# Redesigning a minibinder against ribosomal protein L25

The target is bacterial 50S ribosomal protein L25: MTRIKAERREKLGKENAKKIRKQSYIPAVIYGQGKVYEHIKVKYGDMMKVLKEGATNFEIELEDGKIYKVRLQDVQIHPVLDQPIHFDFYKLND

The starting design is an 88-residue helical minibinder: MMEREEVRRLLGANGRIMRSLERQARELRRRHGGTPEYARLERLARKVRRHYERLKRKYEAGEPVAELEMPRFLTAVARVRIAVAKLQ

This is the structural model for those sequences.
């Protein structure tokens, strides 16, 4: 199963989102079952690798070693650039 | 610029996925036709088809594919897959 690394976001909000996108990260959330588990950022290149592999289910490893099994639940895109600007990851059961 | 073999591989694999999603979208018309959710699925499906055909034309013509063009297609495929899954 494909695994990518991610980092928890230190700040939330639009200014932080713009900053991390300039650094080639994309903000994302891990949620499910009525709960938000994490606010994270993922590297653009790692997500493109997931998409190139056609993976619908994959793993996200955080900086402290915690691992979530997820599916890609939504992608928000920039309306002009057609580039992803936010990912929603649905937490799957182990 | 992307390597020709990588472009060929991604177009092949994702073209098959796109065609499968197009079939599933047609099947969903019976239950969801006329809804805003289905209208959105149709728009997404047309967009992925446009990206695919643009890239296929470039590949067949021997034209280079810029690094941003493939991610747009792959993102469009993912969005159709998600939209289909939500209506299943």
């Amino acid at each position: 199963m494909t695994r990518i690394k991610a980092e928890r976001r230190e700040k939330l909000g639009k200014e932080n989102a713009k900053k991390i996108r300039k650094q080639s990260y994309i903000p994302a959330v891990i949620y499910g079952q009525g709960k938000v588990y994490e606010h994270i950022k993922v590297k653009y290149g790692d997500m493109m690798k997931v998409l190139k592999e056609g993976a619908t289910n994959f793993e996200i490893e955080l900086e402290d070693g915690k691992i979530y099994k997820v599916r890609l639940q939504d992608v928000q895109i920039h309306p002009v650039l057609d580039q992803p600007i936010h990912f929603d990851f649905y937490k799957l059961n182990d | 610029m992307m390597e020709r073999e990588e472009v060929r591989r991604l177009l092949g694999a994702n073209g098959r996925i796109m065609r499968s999603l197009e079939r599933q979208a047609r099947e969903l018309r019976r239950r969801h036709g006329g809804t805003p959710e289905y209208a959105r699925l149709e728009r997404l499906a047309r967009k992925v088809r446009r990206h695919y055909e643009r890239l296929k034309r470039k590949y067949e013509a021997g034209e280079p594919v810029a690094e941003l063009e493939m991610p747009r297609f792959l993102t469009a495929v993912a969005r159709v897959r998600i939209a289909v899954a939500k209506l299943q």

The site on L25 spans a helix carrying Tyr44, Met48, Leu51, Lys52 and Glu53, a strand running from Leu72 to Ile77, and loops that include Thr56 and Leu81 to Pro84. The binder lays helix 3 across this surface, with its Leu74 against the target helix and its Ile82 against the strand. From the flanks, binder helix 1 reaches target Lys52 and helix 2 reaches target Asp82.

All structures and outcomes here are computed, so the verdicts describe predicted interface quality without support from experiment. Each trial modifies the incumbent, the best design so far, and its changes are kept only if it ranks higher.

## Trial 1: L68K

L68K, in helix 3, is predicted to be harmless but brings no gain, so the starting design stays. Binder Leu68 only grazes target Tyr44 and Gln83, and the lysine finds no lasting partner. Binder Arg81 also slips off target Thr56, at no evident cost.

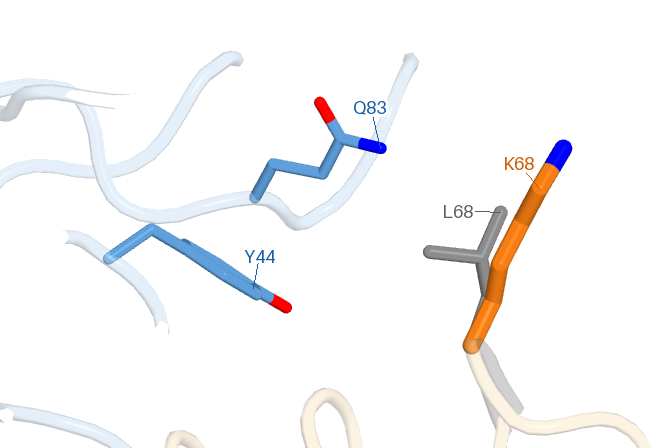
L68K beside target Tyr44 and Gln83, with the old side chain in gray, the new one in orange and target residues in blue. Throughout, dashed lines are the polar contacts of just the one model drawn; the discussion ignores those that don't recur across predictions.

## Trial 2: E6L and R79Y

E6L in helix 1 and R79Y in helix 3 are together predicted to be very harmful. In the incumbent, binder Glu6 forms a salt bridge with target Lys52, and binder Arg79 lies against target Ile77. The variant cannot be placed reliably on L25, so its contacts are unknown. Leucine cannot form that salt bridge, but either change could be responsible.

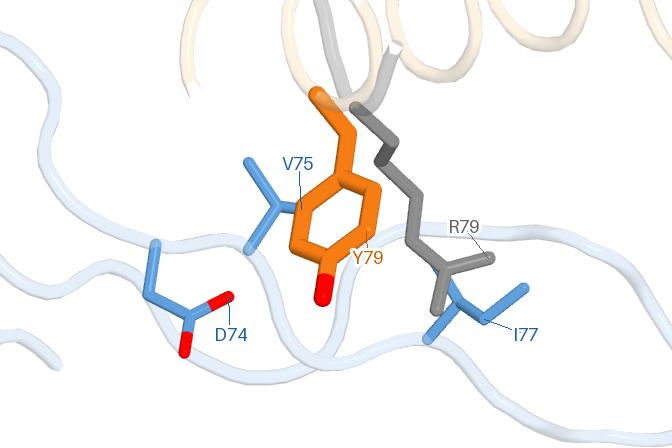
R79Y near target Asp74, Val75 and Ile77, with the variant laid onto the earlier design's pose.

## Trial 3: L68I and L74I

With L68I and L74I, both in helix 3, the design ranks far lower. Binder Ile68 settles against target Gln83, and Ile74 meets target Leu51 and Lys52 just as the leucine does, so the contacts do not explain the loss. Isoleucine branches closer to the backbone and may fit less comfortably at one of these helical positions.

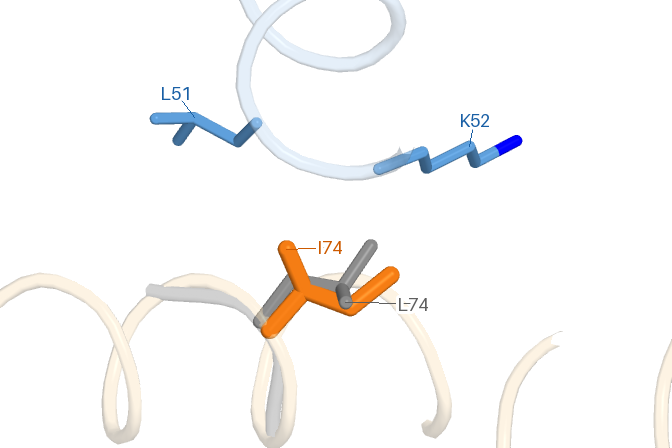
L74I beside target Leu51 and Lys52.

## Trial 4: K47Y and A78S

The combination of K47Y in helix 2 and A78S in helix 3 is strongly disfavored by the calculation. Binder Lys47 starts out in a salt bridge with target Asp82, while Ala78 brushes target Leu51 and Leu72. No trustworthy complex emerges for the variant. A bulky ring at 47 or a hydroxyl beside the target's leucines could be the trouble, and the trial cannot separate them.

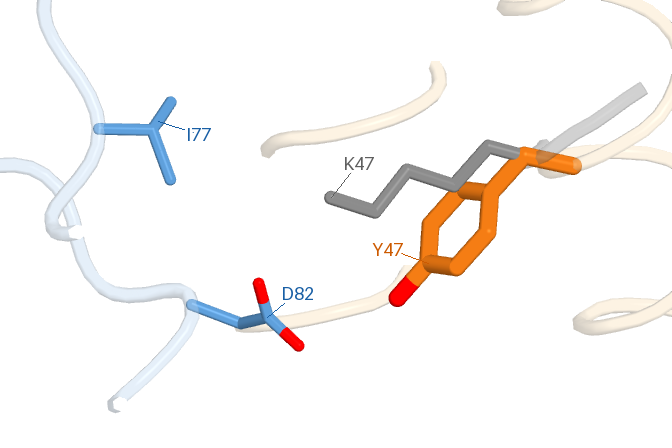
K47Y with target Ile77 and Asp82.

## Trial 5: N14H and K47H

N14H in helix 1 and K47H in helix 2 give a predicted gain, and both enter the incumbent. Where binder Asn14 hardly reaches target Lys52, His14 rests against it and hydrogen-bonds to the backbone of Leu51 and Lys52. Binder His47 trades the lysine's salt bridge for a faint contact with target Asp82. The new backbone bonds are a plausible source of the gain, though neither change is tested alone.

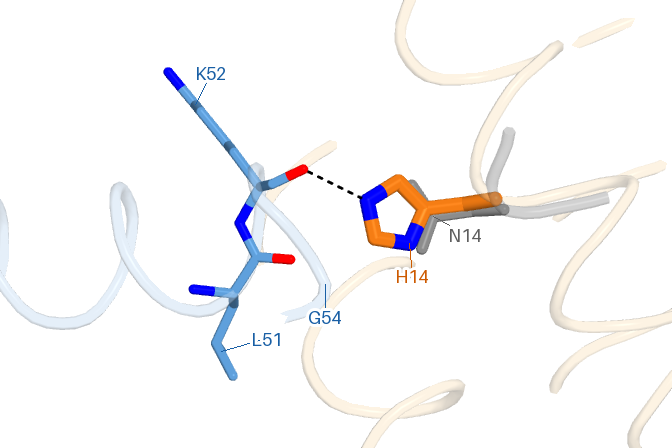
N14H alongside target Leu51, Lys52 and Gly54.

## Trial 6: R72W and R79Q

R72W and R79Q, both in helix 3, produce a large predicted loss. Binder Trp72 keeps the hydrogen bond to the backbone of target Leu81 and the contact with Asp82, and Gln79 still lies on target Ile77. Binder Thr75 even gains contact with target Ile77 and Pro84. The contacts offer no explanation, but removing positive charge near target Asp74 and Asp82 may matter.

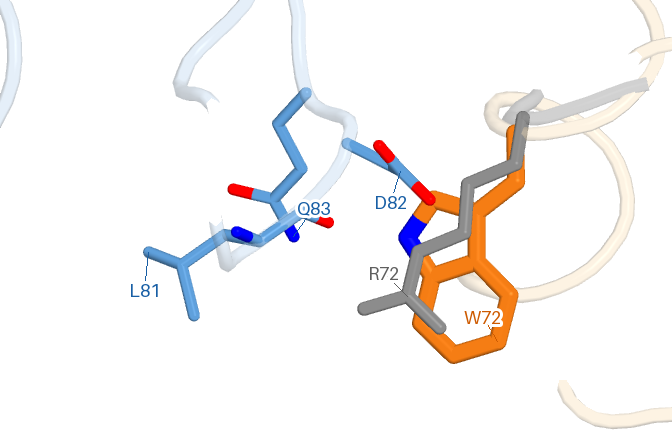
R72W next to target Leu81, Asp82 and Gln83.

## Trial 7: L68K

L68K, now made on the histidine-bearing incumbent, is predicted to be tolerated and is not kept. Again a marginal contact with target Tyr44 and Gln83 disappears, which suggests that binder Leu68 contributes little.

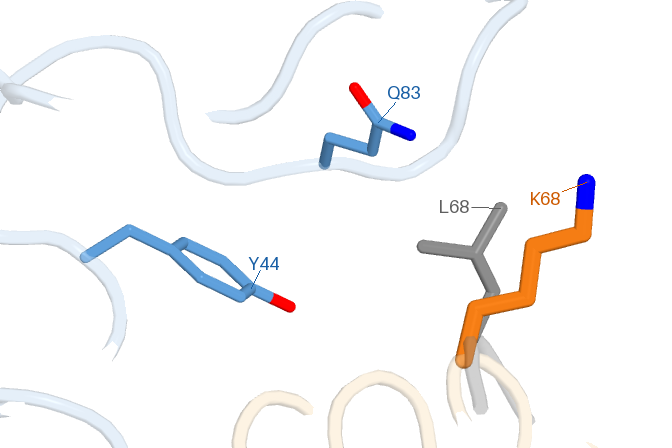
L68K near target Tyr44 and Gln83.

## Trial 8: E6Q

E6Q, in helix 1, is predicted to be damaging. Glutamine has nearly the shape of glutamate but no charge, and the salt bridge to target Lys52 vanishes. Binder Leu10 also leaves that lysine and His14 loses its backbone hydrogen bonds, although Ala78 moves onto target Leu51. The charge at position 6 seems to help hold this stretch of helix 1 in place.

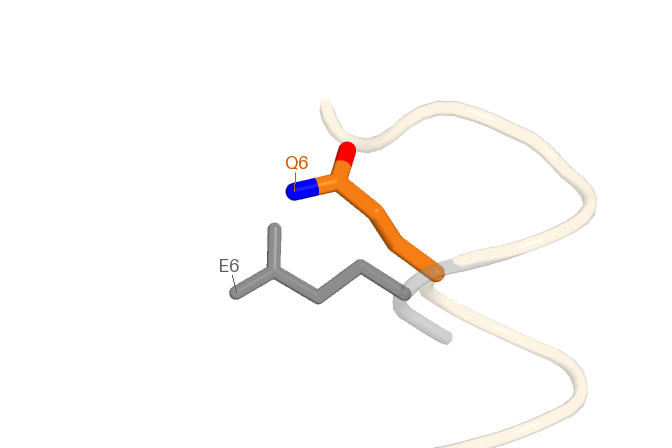
E6Q, with the old binder laid onto the new pose and no target residue close enough to draw.

## Trial 9: R72Y

R72Y, in helix 3, ranks lower than the incumbent. The tyrosine still touches target Asp82 but lacks the arginine's hydrogen bond to the Leu81 backbone, while binder Thr75 picks up target Ile77. Tryptophan keeps that bond in trial 6, so what the aromatic replacements share is the missing positive charge beside Asp82, a likely contributor here.

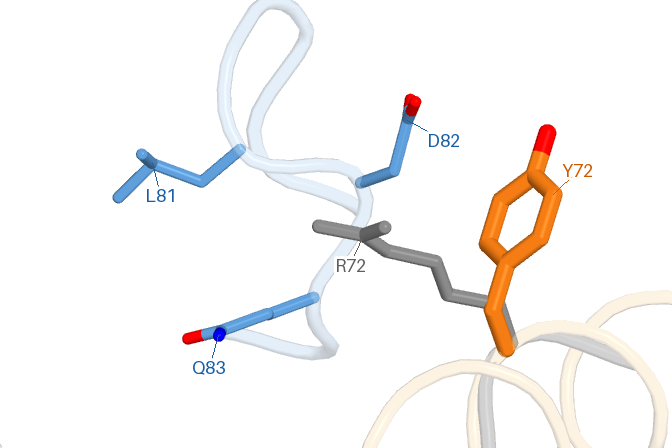
R72Y with target Leu81, Asp82 and Gln83.

## Trial 10: A13F

A13F, in helix 1, is predicted to be helpful and is carried forward. Binder Ala13 has no persistent contact with L25, whereas the phenylalanine reaches target Glu53. An aromatic ring can lie along the aliphatic part of a glutamate, so the gain probably comes from covering more surface beside binder His14.

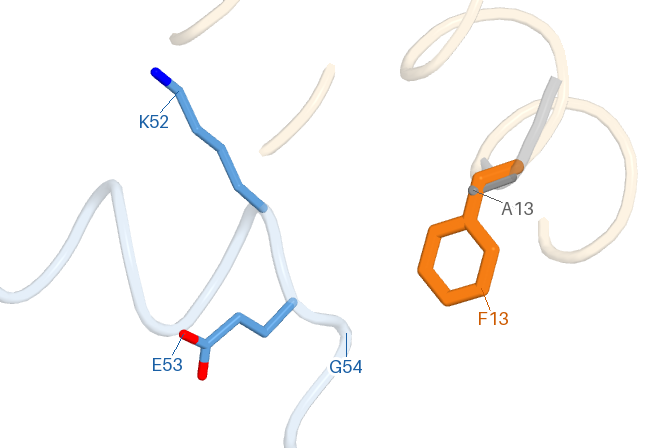
A13F beside target Lys52, Glu53 and Gly54.

## Trial 11: L74G

L74G, in helix 3, is predicted to be severely damaging. Binder Leu74 leans on target Lys52 in the incumbent, and with glycine there the binder has no dependable placement. Removing the side chain probably leaves a hole against the target helix, and glycine may also loosen helix 3.

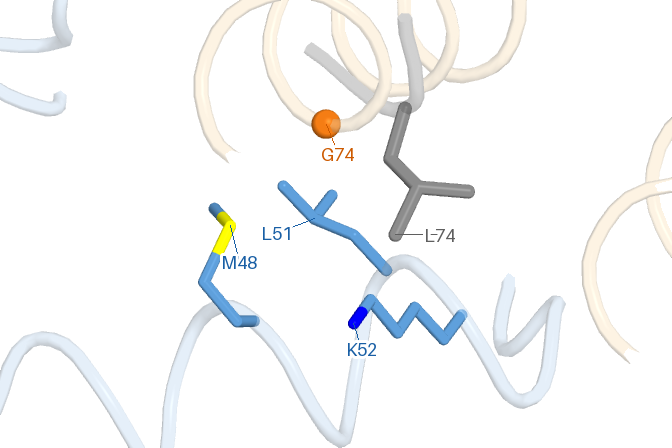
L74G facing target Met48, Leu51 and Lys52.

## Trial 12: F13A and R79L

F13A in helix 1, combined with R79L in helix 3, ranks far lower. The return to alanine removes the contact with target Glu53, while binder Leu79 stays against target Ile77 as the arginine does. Undoing trial 10 presumably explains part of the loss. Its size hints that Arg79 offers more than a nonpolar surface, though R79L is not isolated.

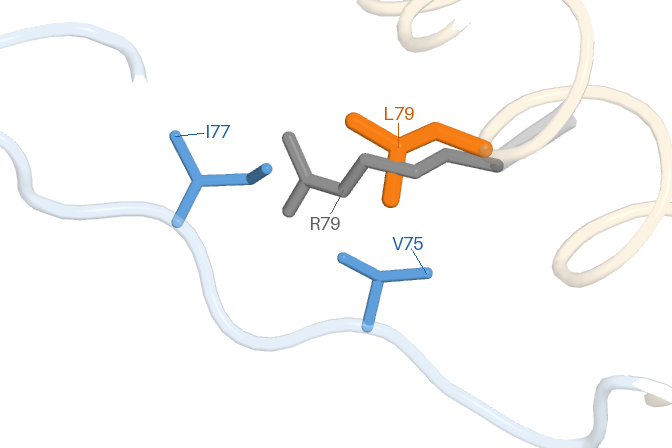
R79L beside target Val75 and Ile77.

## Trial 13: L68I

L68I, in helix 3, is predicted to be harmless, and the incumbent stands. The isoleucine meets target Gln83 more fully than the leucine does, and binder Thr75 reaches target Ile77, with no net benefit. This points to L74I as the likelier cause of the loss in trial 3, although the background has changed since then.

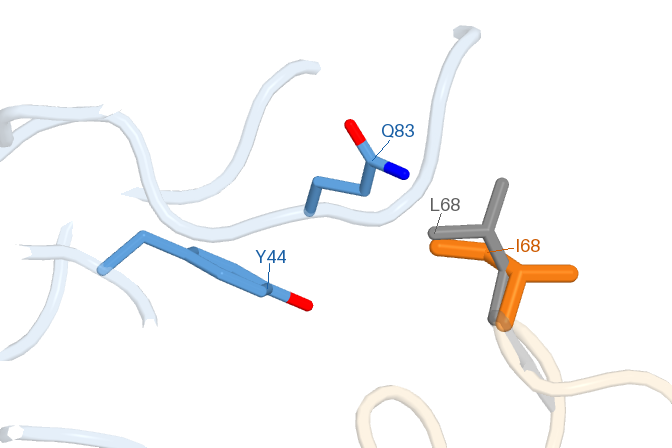
L68I with target Tyr44 and Gln83.

## Trial 14: R40D

R40D, in helix 2, brings a large predicted loss. Binder Arg40 only skims target Asp74 and the new aspartate makes no stable contact, so direct contact explains little. Charges act over a distance, however, and the arginine may supply an attraction to this acidic part of L25.

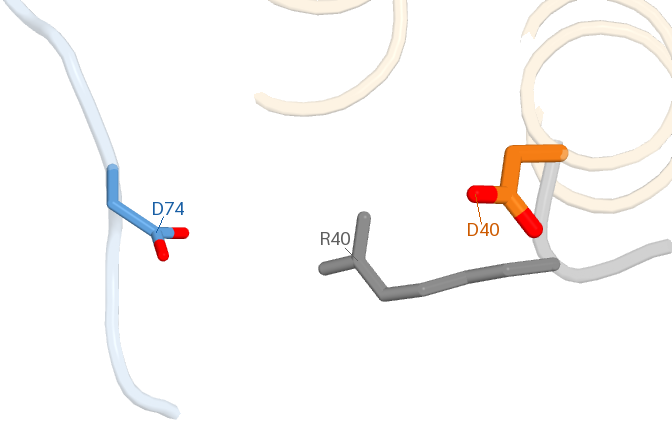
R40D near target Asp74.

## Trial 15: L68Q

L68Q, in helix 3, ranks about level with the incumbent and is not adopted. The glutamine gives up the leucine's light touch on target Tyr44 and Gln83. Charged, branched and neutral polar replacements have all made little difference here, as expected at the rim of an interface.

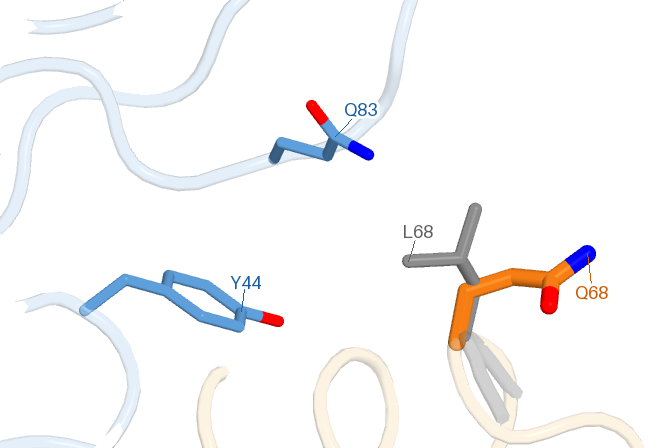
L68Q alongside target Tyr44 and Gln83.

## Trial 16: R40Q

R40Q, in helix 2, is heavily disfavored by the calculation. The faint contact with target Asp74 goes, and the interface shifts. Binder Leu68 gains target Gln83, and Thr75 gains target Ile77 and Pro84. Meanwhile binder Glu6 and Leu10 release target Lys52, and His14 loses its bond to the backbone of target Leu51.

Since a neutral residue also fares badly, repulsion by an aspartate cannot be the whole story at position 40. Losing the arginine, probably its charge, fits both results.

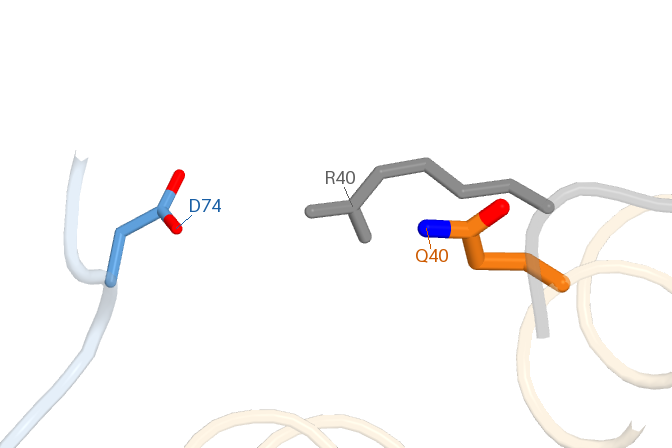
R40Q near target Asp74.

## Trial 17: P71G

P71G, in helix 3, is favored by the calculation and joins the incumbent. Binder Pro71 sits against target Met48, whereas the glycine only grazes Tyr44 and Met48. Nearby, binder Glu67 forms a salt bridge with target Lys52, Leu68 meets target Gln83, and Arg72 adds a hydrogen bond to the backbone of target Asp82. At the far end, binder Lys86 loses its salt bridge to target Asp74. Removing the rigid proline may let the start of helix 3 settle better onto L25.

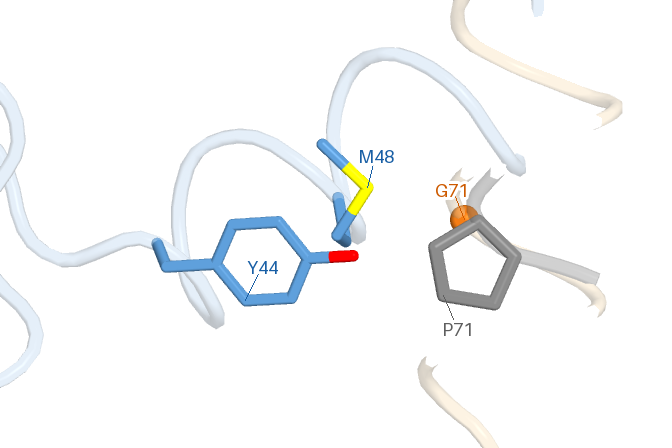
P71G beside target Tyr44 and Met48.

## The final design: A13F, N14H, K47H and P71G

The best design of the run ranks far higher than the start: MMEREEVRRLLGFHGRIMRSLERQARELRRRHGGTPEYARLERLARHVRRHYERLKRKYEAGEPVAELEMGRFLTAVARVRIAVAKLQ

Its interface is predicted with confidence. In this model, binder His47 and His51 both hydrogen-bond to target Asp82. The contact between binder Phe13 and target Glu53 is not among the steady ones, so the explanation for that gain remains tentative.

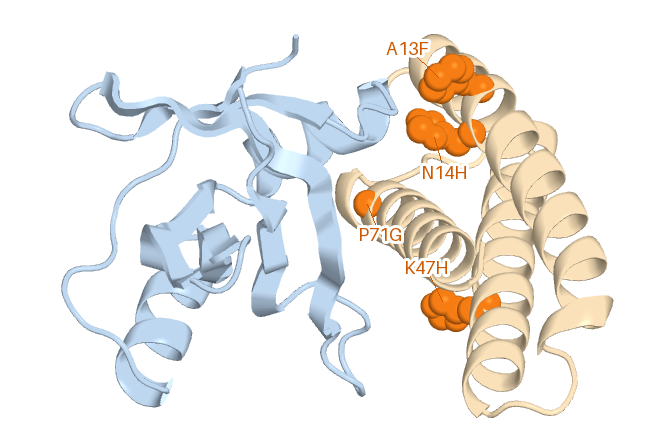
The whole final complex, with the target in pale blue, the binder in pale orange and side chains that differ from the start as orange spheres.

## What L25 wants from a binder

The predictions favor a binder that surrounds target Lys52. Binder Glu6 and Glu67 meet its charge, Leu10 and Leu74 provide nonpolar contact, and His14 bonds to the adjoining target backbone. Phenylalanine is preferred to alanine at binder position 13, and glycine to proline at 71.

Toward target Asp74 and Asp82, the predictions favor positive charge and hydrogen-bond donors: arginine at binder positions 40 and 72, with histidines at 47 and 51 in the final model. Binder Arg79, over target Val75 and Ile77, also looks worth keeping, though it is only ever changed alongside another residue. Binder Ile82 on the strand and Arg81 on target Thr56 complete the modelled interface but are untested.

The changes to avoid, by these predictions, are neutralizing Glu6, replacing Arg40 with an acid or amide, putting an aromatic ring at 72, and removing or probably even reshaping Leu74. Position 68 accepts every replacement tried. Its contact initially looks as slight as that of Arg40, so a light touch in the model does not show that a residue is free to change.